# Recognition of ribosomal protein bS6 by a helical minibinder

The surface covered by the binder was a face of the β-sheet of bS6, a small ribosomal subunit protein from Alphaproteobacteria, together with its neighboring loops. All structures and binding effects here were computed, not measured, and may be mistaken.

Target sequence: MSFYENIFIARQDLSPNQVDALVEGYKKLVQDQKGEVKEHEYWGLRTLAYPIRKNRRGHYVLLKIKASGKTISALRHEMNLNEDILKSLSVKVDKLEEGPSVMMQTKRDSE

Starting binder, 75 residues: MSVKKELKKLIKKTKKALKKPSVKNLAITDDQRNKEKEIKEKYPKEEVKKLLKESQKLLEKLEKQVKELEKAQNQ

Predicted starting complex, target first:
């Protein structure tokens, strides 16, 4: 078992309930493979650096995961197949940080 | 002055992000790319242009780091 952070970007036109459903589905996938999504963070609907499949914005979600590498590969495969997911990235980390990421503040910290 | 302050803030944030590769850098690069485009269009002053060039060079380094993370996950 190792620690991973995963970020995914979901299609702009999804409702909040649909984004929540994506998160719950991936939590279940990880759980079914003996892992655990310890926390997740919704970073908001943000403008992409460049459009992806005609989406100019996307819902950014962070998942903090304790799982095997095989579980993360399965998660990445499933995200790649999902038309609602524009992009995802997983990185192995030494530990999962507790509490909100700095990205939870980025929308509000404009000057 | 707030534009120059904002650019210096972005430069500091990018330098910090370069020290610690993270999935968060994907969001940082997207946000920063869009902010730099906005600033470039609105504030064509020479001093702003110098800070913007510095920020852009750092952002390119951070984008390369994100691409390397993406390549690593595919292997």

The binder's second helix ran from the target's I7, L89 and V91, past W43 and Y60, to the loop bearing T47 through Y50. Its third helix lay beside the target's R76 and the strand from K87 to V91. Each variant was built on the running best and compared with it. Replacements always refer to the binder.

## The second helix and its surroundings

The first variant carried V to P at position 23 and L to K at position 26. V23 had nestled among the target's E5, I7, L89, S90 and V91, and L26 had leaned on K87. The complex was predicted to be far looser than with the starting design. No reliable binding arrangement emerged. Proline may have disturbed the helix, or lysine may have been repelled by the target's K87.

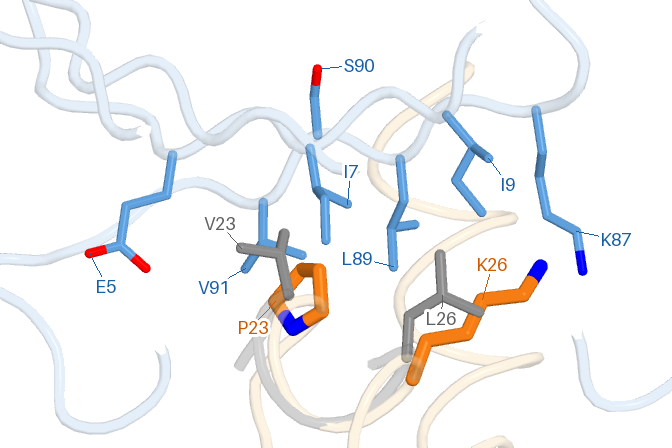
V to P at position 23 and L to K at position 26, overlaid on the earlier design's pose near target I7, K87, L89 and V91, with old side chains gray, new ones orange and target residues blue. Only one of the repeated predictions is pictured each time, with dashes for its possible hydrogen bonds; the text goes by what most predictions agree on, which may be fewer bonds.

Next came D to R at position 30 and R to E at position 33. D30 had touched the target's L48 and A49 and hydrogen-bonded to Y60, while R33 had rested on A49. This pair tended to worsen predicted binding greatly. The binder could not be placed with confidence, perhaps because a long, positive arginine could not fill the role of a compact aspartate, although both charges had been reversed together.

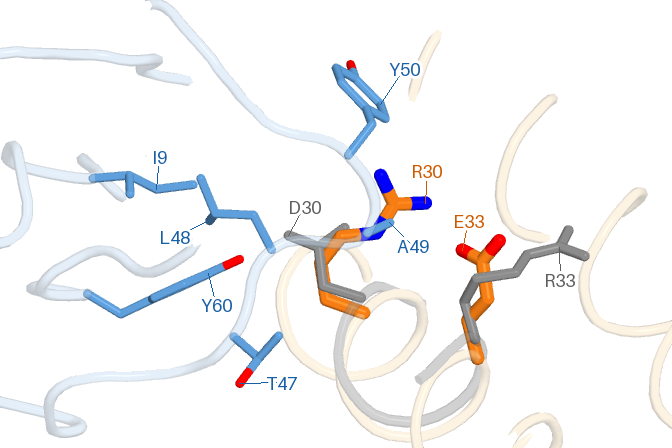
D to R at position 30 and R to E at position 33, near target L48, A49, Y50 and Y60.

K to H at position 24 was paired with K to R at position 37. K24 had lain against the target's W43, and K37 had hydrogen-bonded to the backbone of A49. The computed effect was favorable, and this variant became the running best. Both contacts persisted, and binder L26 also reached the target's I7. A ring may have suited tryptophan better than a flexible chain did, and arginine offered more hydrogen-bond donors, but their contributions could not be separated.

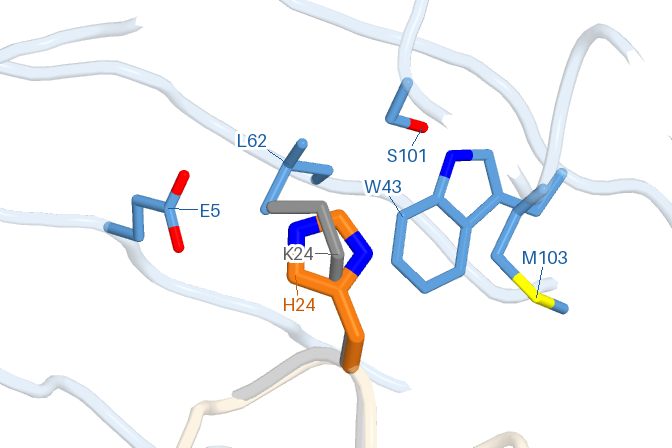
K to H at position 24, near target W43, S101 and M103.

T to L at position 29 and E to K at position 41 replaced two residues with no lasting hold on the target. The modelled complex was tighter than with the running best, so both were carried forward. Neither new residue made steady contact, but binder R33 now lay against the target's Y50 and hydrogen-bonded to it, while L26 lost I7. Any benefit was probably indirect, perhaps through leucine's greater preference for helices.

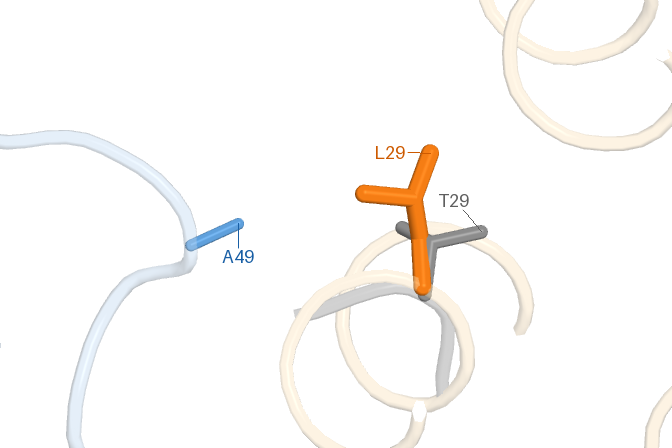
T to L at position 29, with target A49.

## The periphery and the region around W43

K to E at position 5, in the first helix, and N to Q at position 25, in the second, also involved residues without steady target contacts. Together they tended to worsen predicted binding. Both new side chains stayed free of the target, and binder L26 picked up the target's Y60. The contacts did not explain the loss.

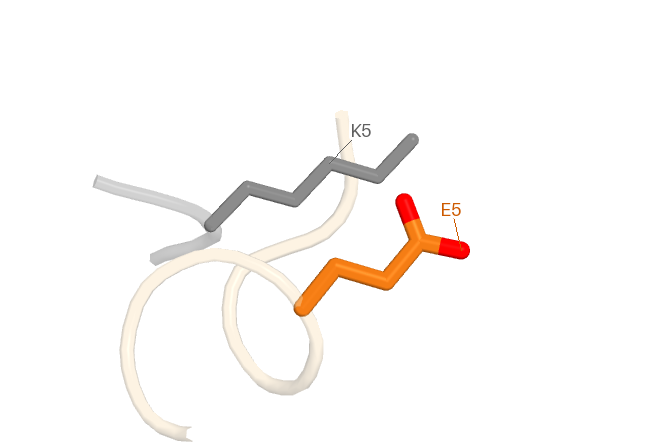
K to E at position 5, with no target residue close enough to be drawn.

Another variant combined K to E at position 9 with S to P at position 22. Binder K9 had made no steady target contact, and S22, in the loop before the second helix, had only grazed the target's E5. The computed effect was strongly unfavorable. No dependable complex was modelled. A serine just ahead of a helix often caps it, which proline cannot do, so the neighboring V23 may have been displaced.

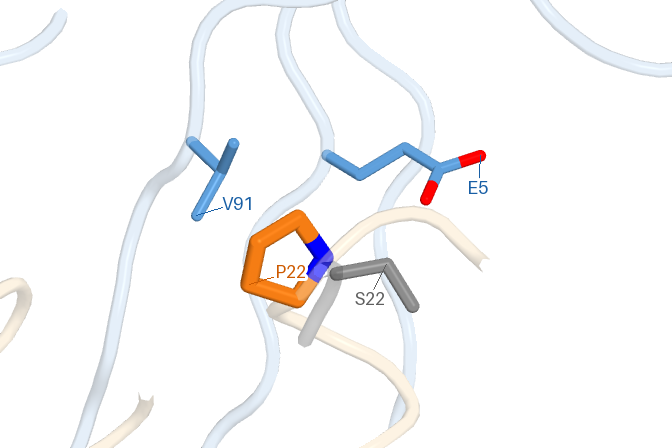
S to P at position 22, near target E5 and V91.

K to E at position 4, H to Y at position 24 and V to G at position 48 came together. Of the old residues, only H24 had held steady contacts, with the target's W43 and S101. The complex was predicted to be tighter, and all three replacements entered the running best. Y24 kept those partners and added V102 and M103, while binder E4 and G48 made no steady contact. Binder R37 settled against the target's A49, and R33 no longer rested on Y50. The larger ring plausibly covered more nonpolar surface, though it was not tested alone.

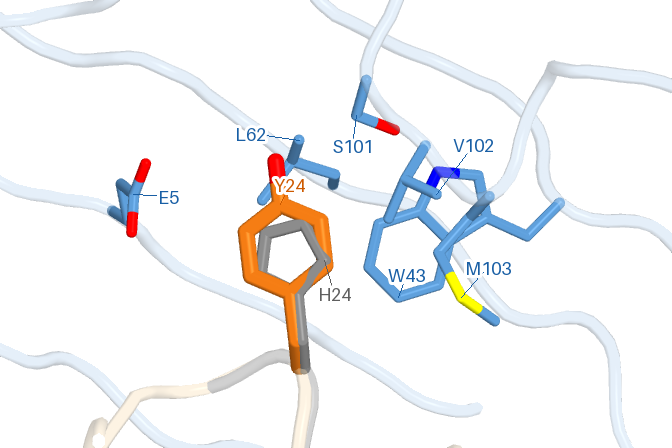
H to Y at position 24, near target W43, S101, V102 and M103.

## The A49 loop and the sheet face

R to E at position 37 accompanied L to S at position 69. R37 had lain against the target's A49 and bonded to its backbone, and L69 had covered V91. The pair tended to worsen modelled binding sharply. E37 lost steady contact, and S69 touched L89 instead, while binder L26 gained I7 and I9 and R33 regained Y50. Glutamate cannot donate a hydrogen bond to a backbone carbonyl, and serine offers little nonpolar surface, so either could have been costly.

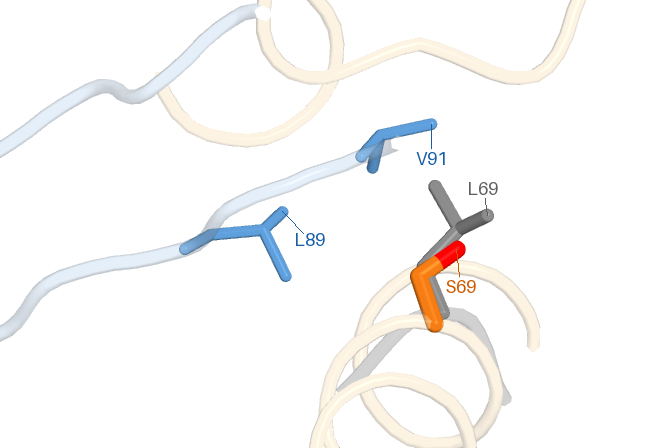
L to S at position 69, near target L89 and V91.

Y to N at position 24 was combined with A to Q at position 27. Y24 had spanned the target's W43, S101, V102 and M103, and A27 had sat against W43 and Y60. The predicted effect was highly unfavorable. N24 retained only W43, Q27 additionally reached M103, and the salt bridge from binder D31 to target R46 disappeared. Losing the ring probably uncovered nonpolar surface, and glutamine may have crowded a site that fitted a methyl group.

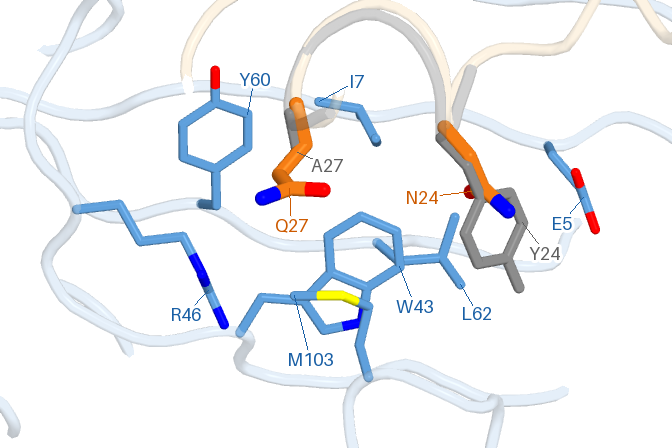
A to Q at position 27 and Y to N at position 24, near target W43, R46, Y60 and M103.

D to E at position 31 and R to K at position 37 preserved both charges. D31 had paired with the target's R46, and R37 had engaged A49. The modelled complex was looser than with the running best. E31 made no steady contact, and K37 kept the backbone hydrogen bond without lying against A49. Side-chain length and shape evidently mattered as well as charge.

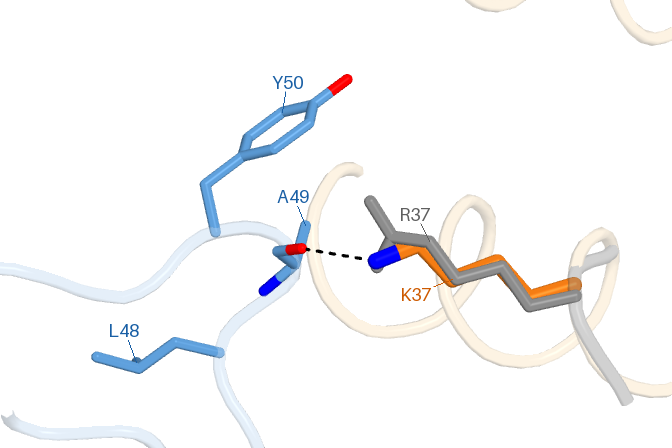
R to K at position 37, near target L48, A49 and Y50.

V to T at position 23 came with A to G at position 27. V23 had occupied the patch around the target's I7, L89 and V91, and A27 had met W43 and Y60. These replacements tended to worsen predicted binding considerably. T23 kept all of valine's neighbors and added a hydrogen bond to the target's E5, but G27 only brushed the surface, and binder Y24 traded M103 for L62. The new bond may not have repaid burying a hydroxyl, and glycine probably left a gap and loosened the helix.

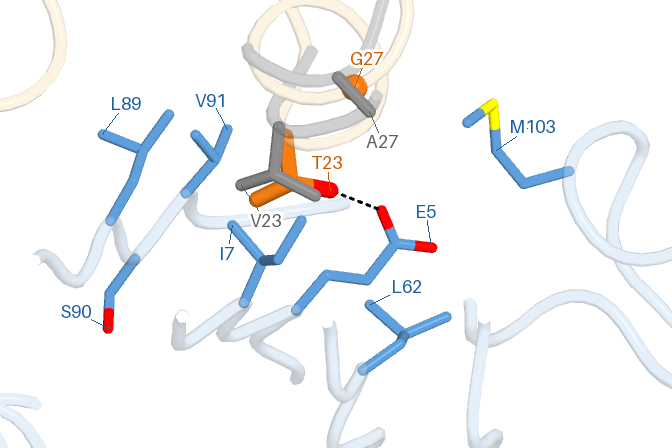
V to T at position 23 and A to G at position 27, near target E5, I7, L89 and V91.

A further variant held L to I at position 26, A to P at position 27 and R to K at position 37. The old residues had touched, respectively, the target's K87, the W43 and Y60 pair, and A49. The computed effect was unfavorable. I26 added I7 and L89, and P27 added I7 and M103, but K37 kept only its hydrogen bond and binder V23 lost S90. Strain from proline in the helix may have offset the wider contact.

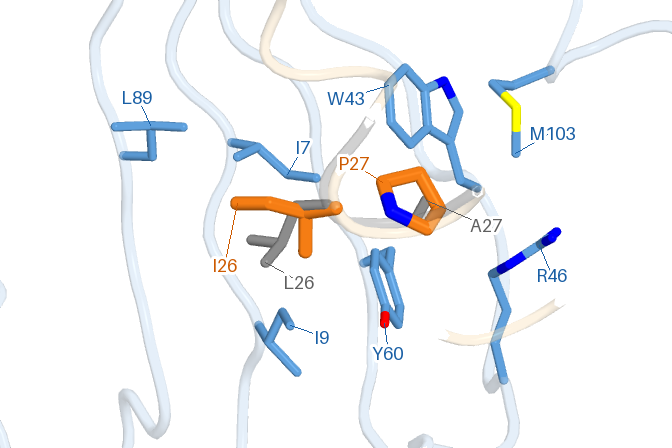
A to P at position 27 and L to I at position 26, near target I7, W43, Y60 and L89.

V to N at position 23, L to D at position 26 and N to S at position 34 followed. V23 had sat on the target's nonpolar patch, L26 had met K87, and N34 had touched T47 and bonded to its backbone. The complex was predicted to be much looser. No trustworthy placement was found. Polar groups at 23 and 26 were probably expensive to strip of water, even with a lysine nearby to pair with the aspartate.

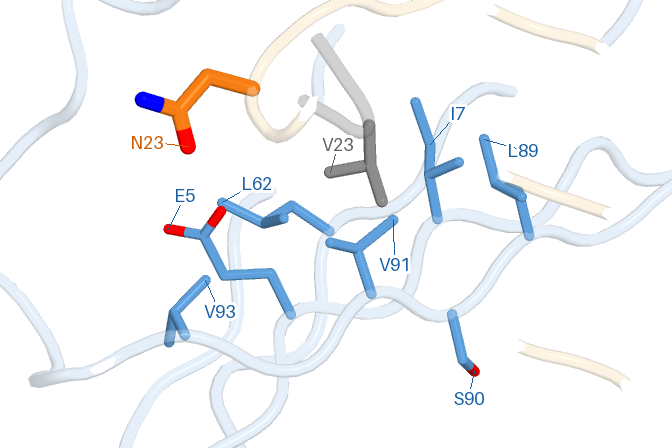
V to N at position 23, overlaid on the earlier design's pose near target E5, I7, L89 and V91.

## The third helix and the flanks of the site

L to F at position 26 was joined by N to H at position 74. L26 had rested on the target's K87, and N74, in the third helix, had hydrogen-bonded to R76. The pair tended to worsen modelled binding greatly. F26 spread over I7, I9, K87 and L89, but H74 scarcely reached R76, and binder V23 lost S90. The bulky ring may have shifted the helix, and the missing hydrogen bond may have added to the cost.

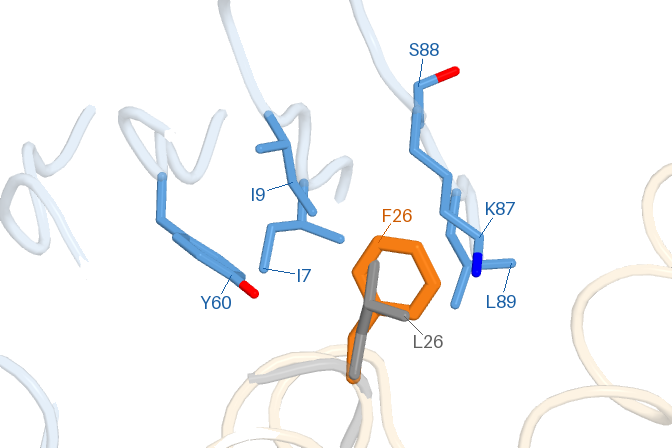
L to F at position 26, near target I7, I9, K87 and L89.

D to S at position 30, L to W at position 69 and Q to M at position 73 were made together. D30 had bonded to the target's Y60 and A49 backbone, L69 had covered V91, and Q73 had touched R76 and L89 and bonded to the S90 backbone. The predicted effect was strongly unfavorable. S30 lost the Y60 bond, and W69 extended to L89. M73 lay on S90 and V91 and bonded to R76 through its own backbone, but lost the S90 bond. Added nonpolar bulk apparently did not compensate for the lost side-chain hydrogen bonds.

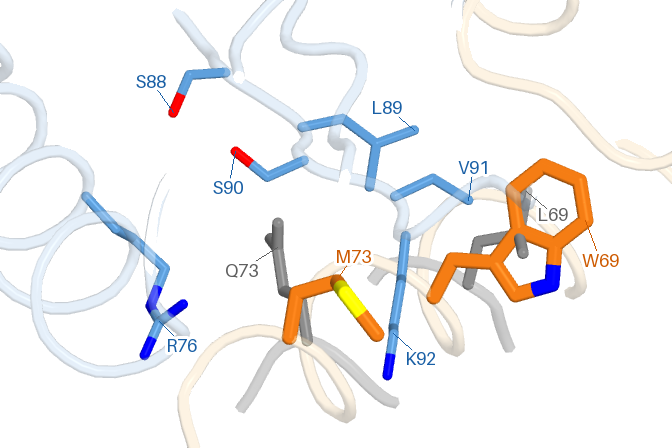
Q to M at position 73 and L to W at position 69, near target R76, L89, S90 and V91.

R to K at position 33 was paired with L to H at position 69. R33 had rested on the target's A49, and L69 on V91. The modelled complex was far looser than with the running best. K33 kept A49 and gained a hydrogen bond to Y50, whereas H69 left V91 for L89 and binder E70 shifted from L89 to K87. A polar ring probably fitted the nonpolar strand poorly, although its effect was not isolated.

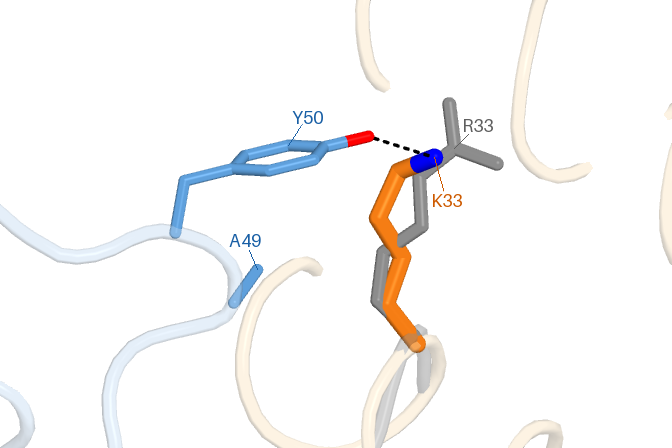
R to K at position 33, near target A49 and Y50.

N to S at position 34 appeared again, with E to D at position 63. N34 had bonded to the backbone of the target's T47, while E63 had only skimmed Y50. This combination tended to worsen predicted binding. S34 made only glancing contact with T47, D63 made no steady contact, and binder R37 no longer lay against A49. Serine was probably too short to reach the loop's backbone.

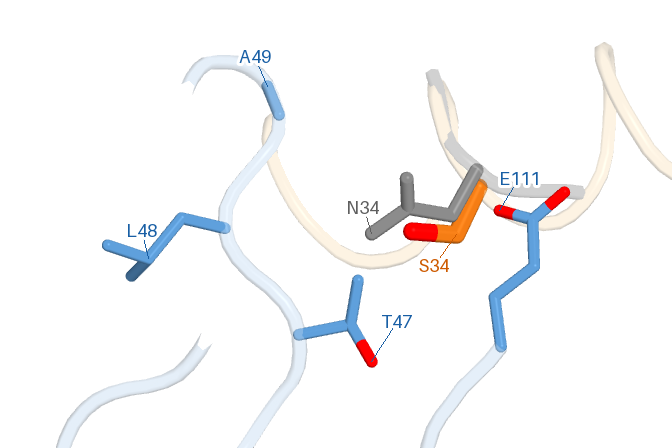
N to S at position 34, near target T47, L48 and A49.

D to N at position 30 was combined with L to F at position 69. D30 had bonded to the target's Y60 and A49 backbone, and L69 had covered V91. The computed effect was unfavorable. N30 bonded to the backbone of T47 and A49 but lost Y60, while F69 touched both L89 and V91. A carboxylate may have been the better partner for the tyrosine hydroxyl, and the ring may have been too bulky.

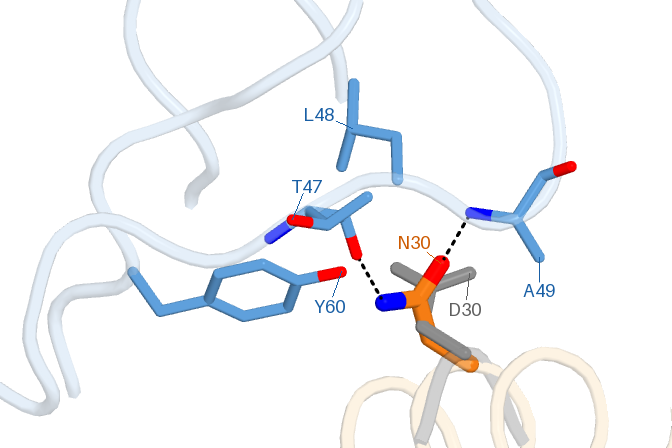
D to N at position 30, near target T47, L48, A49 and Y60.

## What the surface favored

The best design overall was the variant that introduced Y24. It differed from the start by binder E4, Y24, L29, R37, K41 and G48, and was predicted to bind far better, with a confidently modelled interface.

Its sequence: MSVEKELKKLIKKTKKALKKPSVYNLAILDDQRNKEREIKKKYPKEEGKKLLKESQKLLEKLEKQVKELEKAQNQ

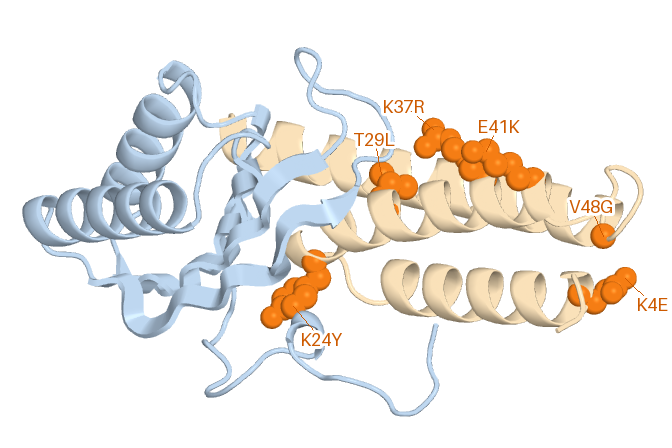
The whole final complex, with the target pale blue, the binder pale orange and side chains that differ from the start as orange spheres.

Because replacements came in groups, preferences at single positions remained inferences. On the sheet, the predictions favored closely fitted nonpolar side chains on the binder: valine at 23 against the target's I7, L89 and V91, alanine at 27 against W43 and Y60, and leucines at 26 and 69 against K87 and V91. Position 24 had room for a large aromatic ring reaching from W43 to M103.

Around this core, they favored polar groups of the right length. Binder D30 bonded to the target's Y60 and A49, D31 paired with R46, and N34 and R37 held the backbone of T47 and A49. On the third helix, Q73 and N74 bonded to the target's S90 and R76.

The predictions argued against proline or glycine in the contacting stretch of the second helix, polar residues at 23, 26 or 69, rings at 26 or 69, and charge reversals facing the A49 loop. Even conservative replacements of the polar anchors were best avoided, and extra contacts were no assurance of tighter predicted binding.